# Shaping a nanobody for a clostridial DUF3846 protein

How does a binder cover an oily surface that has charged side chains along its rim? This site on a DUF3846 domain-containing protein from Clostridia presents isoleucine, valine and phenylalanine beside lysine, aspartate and glutamate, and the loops of a nanobody must accommodate both kinds of chemistry.

Target sequence: MNTYEVTITETLERKIEVEAESVEEAQRRVKEGWENSDYILLPDDFSDVNFSTKEIGNQKIKVVLLEPGKIARTAEIGTSLKDLQEIVDGYIETAHFFDEPVCLVCNEEGKVRELPINRGIYDKNKKLIDVIVGTAFICDCSGEEFGSLSDEQIKKYTKELMYPEKFYFNGNEIVGKKFNPNNREHER

Starting nanobody: QVQLVESGGGLVQAGGSLRLSCAASGNISSLNATGWYRQTPGSQRELVATILRIGGRTAGNTNYVDSVKGRFTISGDNAKNTVYLQMSSLKPEDTAVYYCNLNSIDTRSGEIYEYWGQGTQVTVSS

Predicted starting complex, target first:
Amino acid sequence: MNTYEVTITETLERKIEVEAESVEEAQRRVKEGWENSDYILLPDDFSDVNFSTKEIGNQKIKVVLLEPGKIARTAEIGTSLKDLQEIVDGYIETAHFFDEPVCLVCNEEGKVRELPINRGIYDKNKKLIDVIVGTAFICDCSGEEFGSLSDEQIKKYTKELMYPEKFYFNGNEIVGKKFNPNNREHER
Amino acid sequence: QVQLVESGGGLVQAGGSLRLSCAASGNISSLNATGWYRQTPGSQRELVATILRIGGRTAGNTNYVDSVKGRFTISGDNAKNTVYLQMSSLKPEDTAVYYCNLNSIDTRSGEIYEYWGQGTQVTVSS
Repeated sequence: MNTYEVTITETLERKIEVEAESVEEAQRRVKEGWENSDYILLPDDFSDVNFSTKEIGNQKIKVVLLEPGKIARTAEIGTSLKDLQEIVDGYIETAHFFDEPVCLVCNEEGKVRELPINRGIYDKNKKLIDVIVGTAFICDCSGEEFGSLSDEQIKKYTKELMYPEKFYFNGNEIVGKKFNPNNREHER
Repeated sequence: QVQLVESGGGLVQAGGSLRLSCAASGNISSLNATGWYRQTPGSQRELVATILRIGGRTAGNTNYVDSVKGRFTISGDNAKNTVYLQMSSLKPEDTAVYYCNLNSIDTRSGEIYEYWGQGTQVTVSS
């Protein structure tokens, strides 16, 4: 099942006879009359109807995709609920970790399902405030629906979240250590 | 509010073994670390071992103070909200009160909440 927006356009026409010195003056006089509500078109003035249709909810958006154990990458994803749920492998959860209207979207049950550790989320003081598990993505959430990131935002968040992380407790705090998955043989 | 209850302490001869348990109750954050500390009278608490858990998953990284490496093993049972310290090849210098410690990160604020148990005595006779 797909969702469509259908626009119905009805045309009402009425012919008005006026006396004037020129074509331009005639039109001006009728226009002024219409603006002053001297002419109100009615159902009997119907002349034509047109229908235009567009599919909605089938657009792709540009995001930063974060996969456990992989470097961040740009991706274009569909925006239907089914598309989003397939990416995170379940029901989606939206989190607002950023200073602008940009959202992180991940699996709502990821921690209960013990999905693989992805990355840490840090505040401006580099304090760890959460750990993301399972596949997630970063998108625009300034409107009522998820949207594409700008090119500047793509560069920003790809750089900030480029590397996956492993986590440790050092006796005082939980610490994330970024790793480059292309160097896995050196992380024994 | 989280409460920690240690058990499994007692008197044991040198070379023997004990298993300590730390059972946690209450609402524990999905980002937490559990550790064992020990203390003798007149001394500061010493970190013995730690284990990190994220979303019910053990992160796999455990830390031990050098004096217990190879003799002590820390492990978790996520279903029971319990962390264990298996102590083997015990020595008289392991005699101490052992405390369970939990550090929990509130995922909404990033604040760390620290909880301590009441302690369990371990005495190793020569």

All structures and outcomes here are computed predictions, and real binding may differ. Numbering runs sequentially along each chain, without an antibody scheme. Each variant is compared with the baseline, the best design up to that point.

## CDR1 and CDR2 around the target's V131

Problem: The binder's L31 rests against the target's D130 and V131. What does L31I do?

Solution: The variant ranks higher and becomes the baseline. I31 keeps those partners and adds the target's I174, which the binder's A33 now reaches too, while the binder's I105 gains the target's L128 and I129. Branching nearer the backbone probably lets the loops settle more snugly.

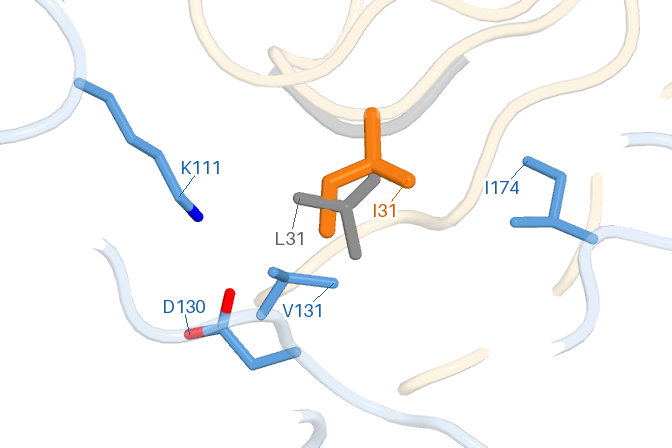
L31I beside the target's K111, D130, V131 and I174, with the old side chain gray, the new one orange and target residues blue. The close-ups each come from a single predicted structure, whose polar contacts are dashed; some don't hold up in repeat predictions, and the text doesn't count them.

Problem: The binder's I54 sits against the target's I117, V131 and F167. How does the reverse exchange, I54L, fare?

Solution: It ranks far lower, and the model cannot place the binder with confidence. The two residues are similarly oily and equal in size, so this patch likely depends on isoleucine's shape.

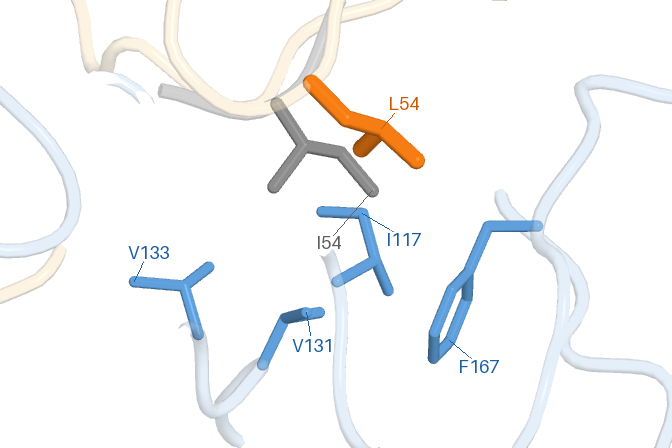
I54L with the target's I117, V131, V133 and F167.

Problem: The binder's G55 only grazes the target's K111 and E114. What follows from G55R?

Solution: The ranking falls sharply, with no reliable pose. The loop may need glycine's small size or its unusual backbone freedom.

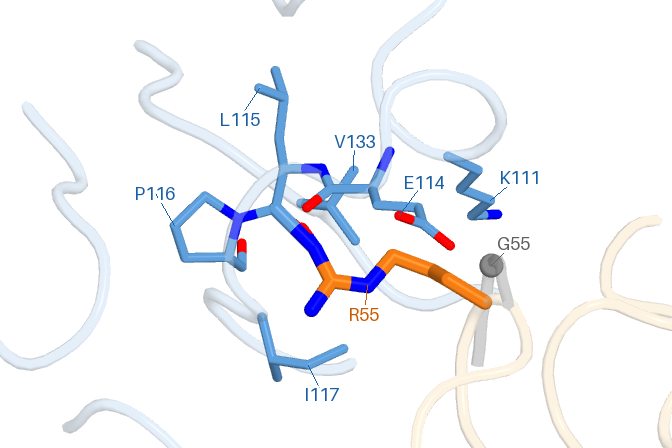
G55R with the target's K111, E114, L115, P116, I117 and V133.

Problem: The binder's A59 lightly brushes the target's I117 and F167. What about A59Y?

Solution: This variant ranks lower. Y59 lies against I117 but not F167, and its large ring may be awkward to fit here.

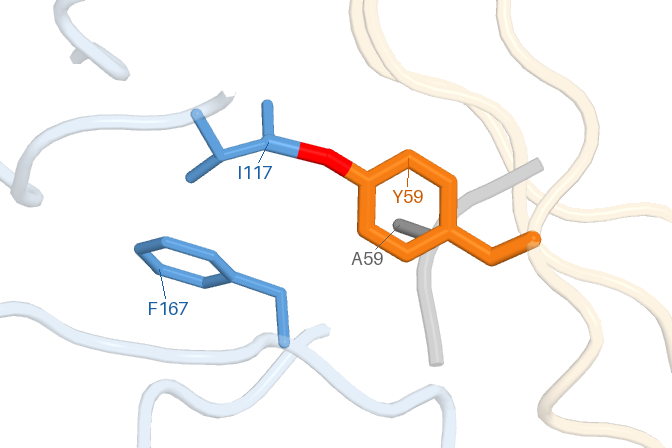
A59Y with the target's I117 and F167.

## CDR3 along the target's I129

Problem: The binder's G110 makes slight contact with the target's K127, L128 and I129. How does G110D compare?

Solution: It ranks much lower and yields no trustworthy pose. Aspartate could in principle pair with K127, but any such benefit is probably outweighed by crowding or strain in the loop.

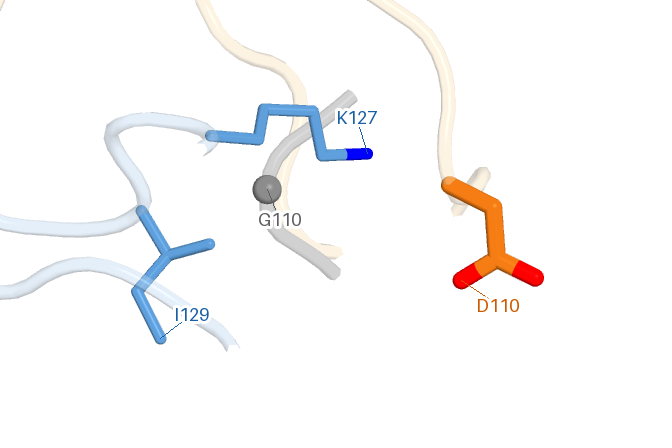
G110D, laid onto the earlier design's pose, with the target's K127 and I129.

Problem: The binder's D106 just reaches the target's I129. What happens with D106G?

Solution: It ranks higher and joins L31I in the baseline. G106 itself still hardly meets I129, and the binder's I105 loses its packing there. The binder's R108, however, gains a salt bridge to the target's E93, contact with F97 and a backbone-to-backbone hydrogen bond with I129. Removing a nearby negative charge may free this arginine to engage the target.

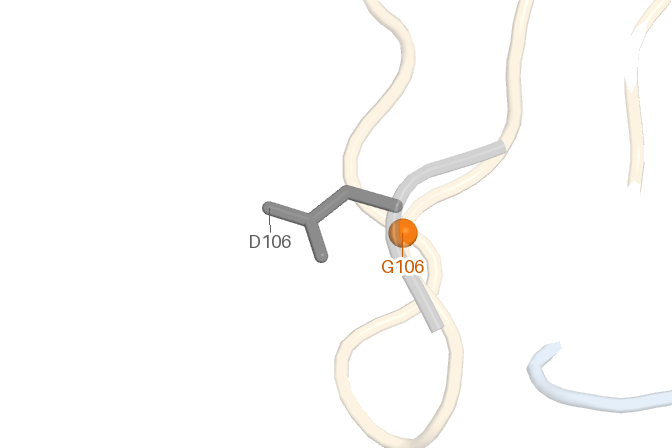
D106G, with no target residue close enough to be drawn.

## CDR2 between the target's K111 and F167

Problem: The binder's G55 still skims the target's K111 and E114. What does G55R do on the new baseline?

Solution: Again it ranks far lower. This time R55 is placed against the target's K111 and V133, forming a salt bridge to D130 and a hydrogen bond to the V131 backbone, while the binder's S30 loses its hydrogen bond to K111. These attractive contacts apparently cannot make up for replacing glycine.

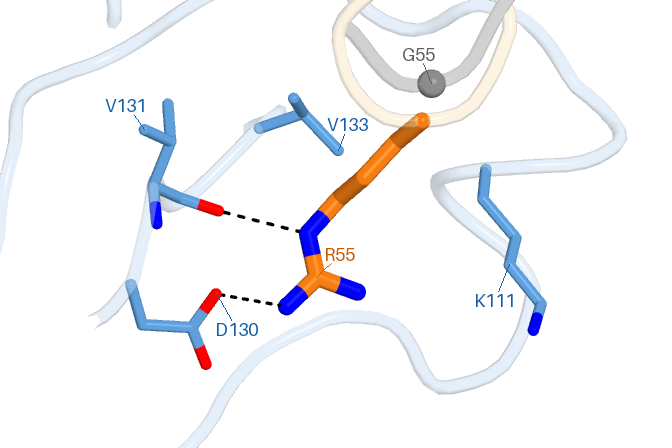
G55R with the target's K111, D130, V131 and V133.

Problem: At that same glycine beside the target's K111 and E114, what is the effect of G55P?

Solution: The variant ranks far below the baseline, and its placement is uncertain. Proline and arginine have little in common, which suggests that the loss of glycine is what matters.

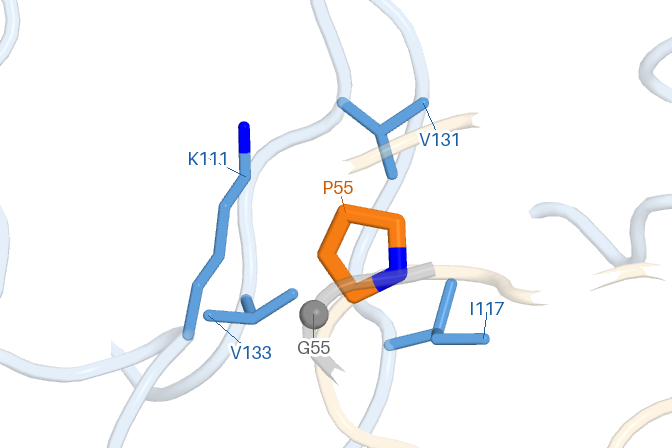
G55P, laid onto the earlier design's pose, with the target's K111, I117, V131 and V133.

Problem: Next door, the binder's G56 has only a glancing contact with the target's E114. How does G56D fare?

Solution: It ranks much lower. D56 puts a negative charge close to E114, and repulsion is a likely cause. The drop comes despite new contacts from the binder's L47 to the target's G171 and from the binder's N61 to the F167 backbone.

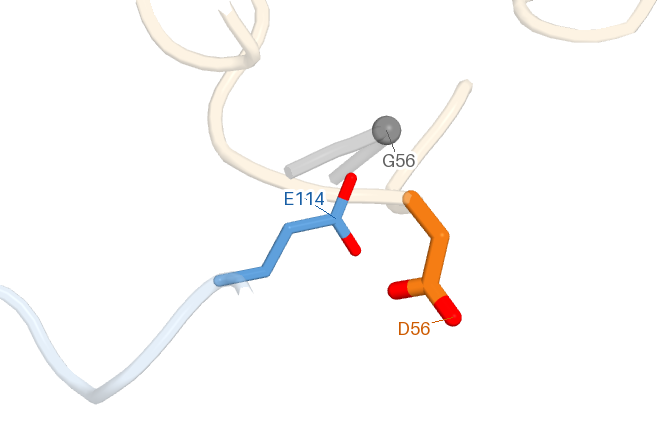
G56D near the target's E114, with the old binder laid onto the new pose.

Problem: The binder's L52 nestles among the target's F167, Y168 and I174. What does L52M change?

Solution: The ranking goes down. M52 keeps the same partners, and the binder's G60 even adds a backbone hydrogen bond with F167, so the contacts do not explain it. Flexible methionine may fill the space less firmly than leucine.

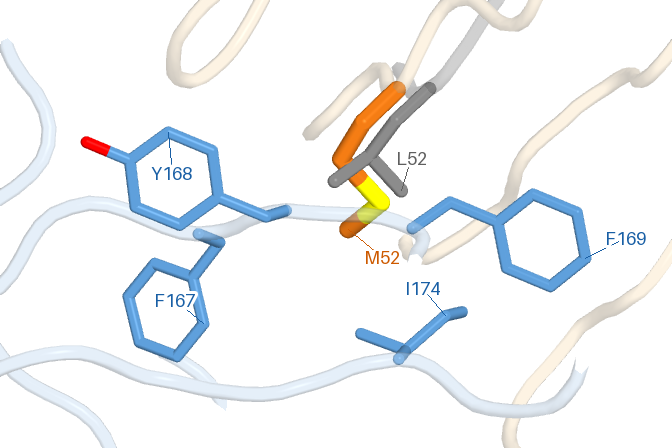
L52M with the target's F167, Y168, F169 and I174.

## The loops around the target's I174 and the rim

Problem: The binder's N32 is at the very edge of the target's I174. What comes of N32R?

Solution: The variant ranks higher and is carried forward with L31I and D106G. R32 remains only marginally in contact with I174. Elsewhere, the binder's G56 gains a backbone-to-backbone hydrogen bond with the target's K111, and the binder's R108 trades salt bridges with E93 and D130 for a hydrogen bond to the H96 backbone. The benefit seems indirect, perhaps through repositioned loops.

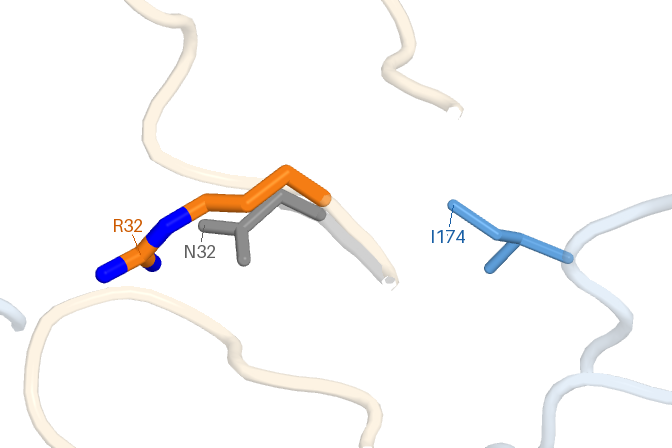
N32R with the target's I174.

Problem: The binder's G106 scarcely touches the target's I129. Does G106H make a difference?

Solution: It ranks about the same, so glycine stays. H106 is just as peripheral. The earlier gain therefore probably comes from removing aspartate rather than from anything special about glycine.

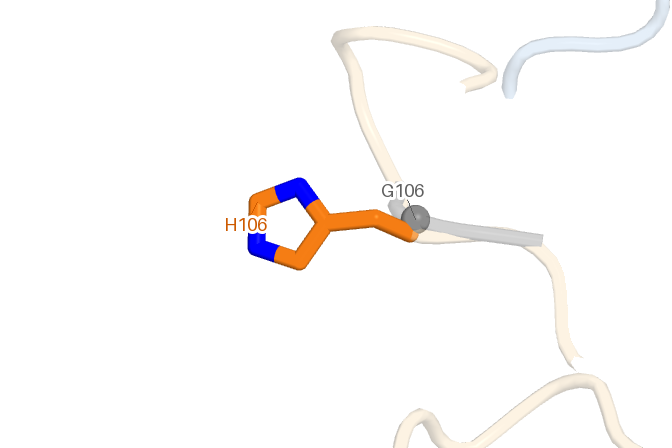
G106H, with no target residue near enough to be drawn.

Problem: The binder's L52 lies against the target's F167, Y168 and I174. How does L52N compare?

Solution: It ranks far lower, with no dependable pose. Asparagine resembles leucine in outline but is polar, and burying its amide here is likely costly. Together with methionine, this points to a need for both oiliness and fit.

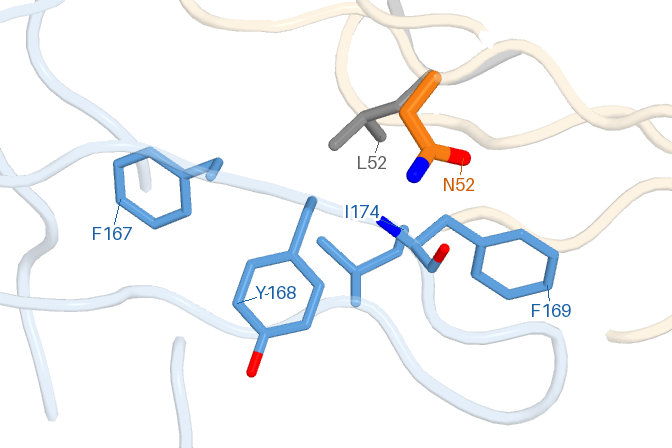
L52N, laid onto the earlier design's pose, with the target's F167, Y168, F169 and I174.

Problem: The binder's I105 spans the target's L128 and I174. What does I105F bring?

Solution: A lower ranking results. F105 adds the target's I129, but the pose shifts. The binder's R57, E111 and I112 gain contacts with the target's L115, K127 and I174, respectively. Meanwhile the binder's S30 loses its hydrogen bond to K111, and I31 comes away from D130 and I174. The larger ring seems to displace CDR1.

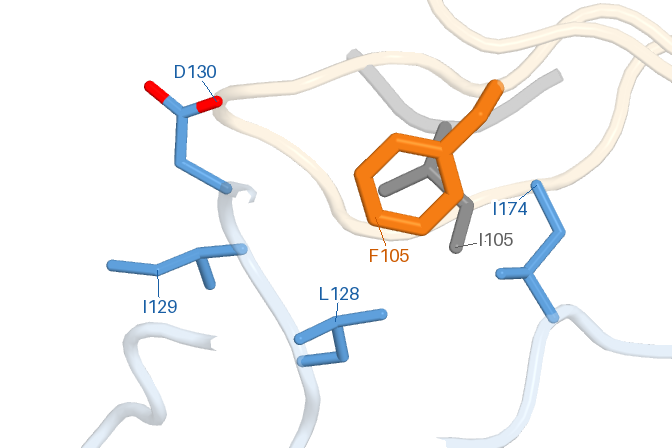
I105F with the target's L128, I129, D130 and I174.

Problem: The binder's S30 touches and hydrogen-bonds to the target's K111. What about S30D?

Solution: The ranking holds roughly level, and serine is kept. D30 still touches K111 but forms neither the hydrogen bond nor a salt bridge, and the binder's R108 loses its bond to the target's H96 backbone. Neighbouring opposite charges do not guarantee a pairing.

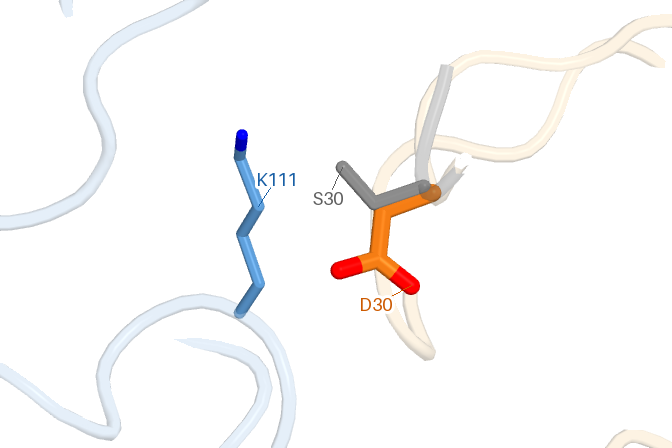
S30D with the target's K111.

Problem: The binder's A59 has faint contact with the target's I117 and F167. How does A59V fare?

Solution: It ranks alongside the baseline and is not adopted. V59 presses against both residues, while the binder's R108 loses its bond to the target's H96 backbone. This position seems to tolerate modest growth without rewarding it, though tyrosine goes too far.

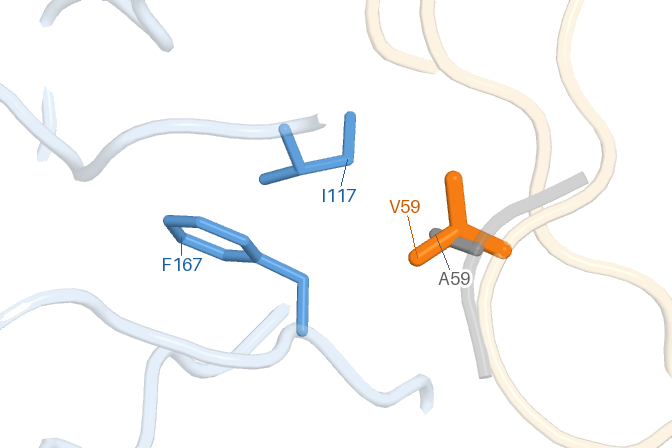
A59V with the target's I117 and F167.

## The whole interface

The best design combines L31I, N32R and D106G. It ranks far higher than the starting nanobody, and its interface is predicted with confidence.

Final nanobody: QVQLVESGGGLVQAGGSLRLSCAASGNISSIRATGWYRQTPGSQRELVATILRIGGRTAGNTNYVDSVKGRFTISGDNAKNTVYLQMSSLKPEDTAVYYCNLNSIGTRSGEIYEYWGQGTQVTVSS

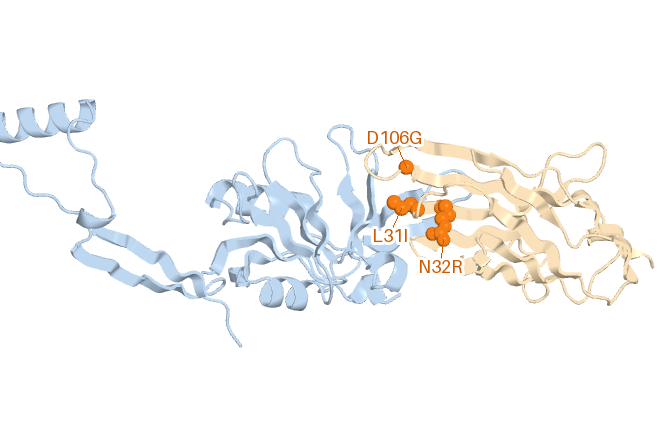
The final complex, with the target pale blue, the binder pale orange and the side chains that differ from the start as orange spheres.

The predictions favor closely fitted aliphatic side chains at the centre. The binder's I31 covers the target's V131 and I174, L52 meets F167, Y168 and I174, I54 meets I117, V131 and F167, and I105 spans L128 and I174. The binder's A33, T50 and N103 lie against the target's F169.

At the rim, the modelled hydrogen bonds go largely to the target's backbone: from the binder's R57 to E114 and L115, R108 to H96 and I129, G56 to K111, and Y37 to G171. Arginine is preferred to asparagine at binder position 32, and glycine or histidine to aspartate at 106.

The predictions also favor keeping the binder's glycines at 55, 56 and 110. They argue against an acid beside the target's E114, a polar residue at binder position 52, aromatic rings at 59 or 105, and even conservative swaps such as I54L and L52M.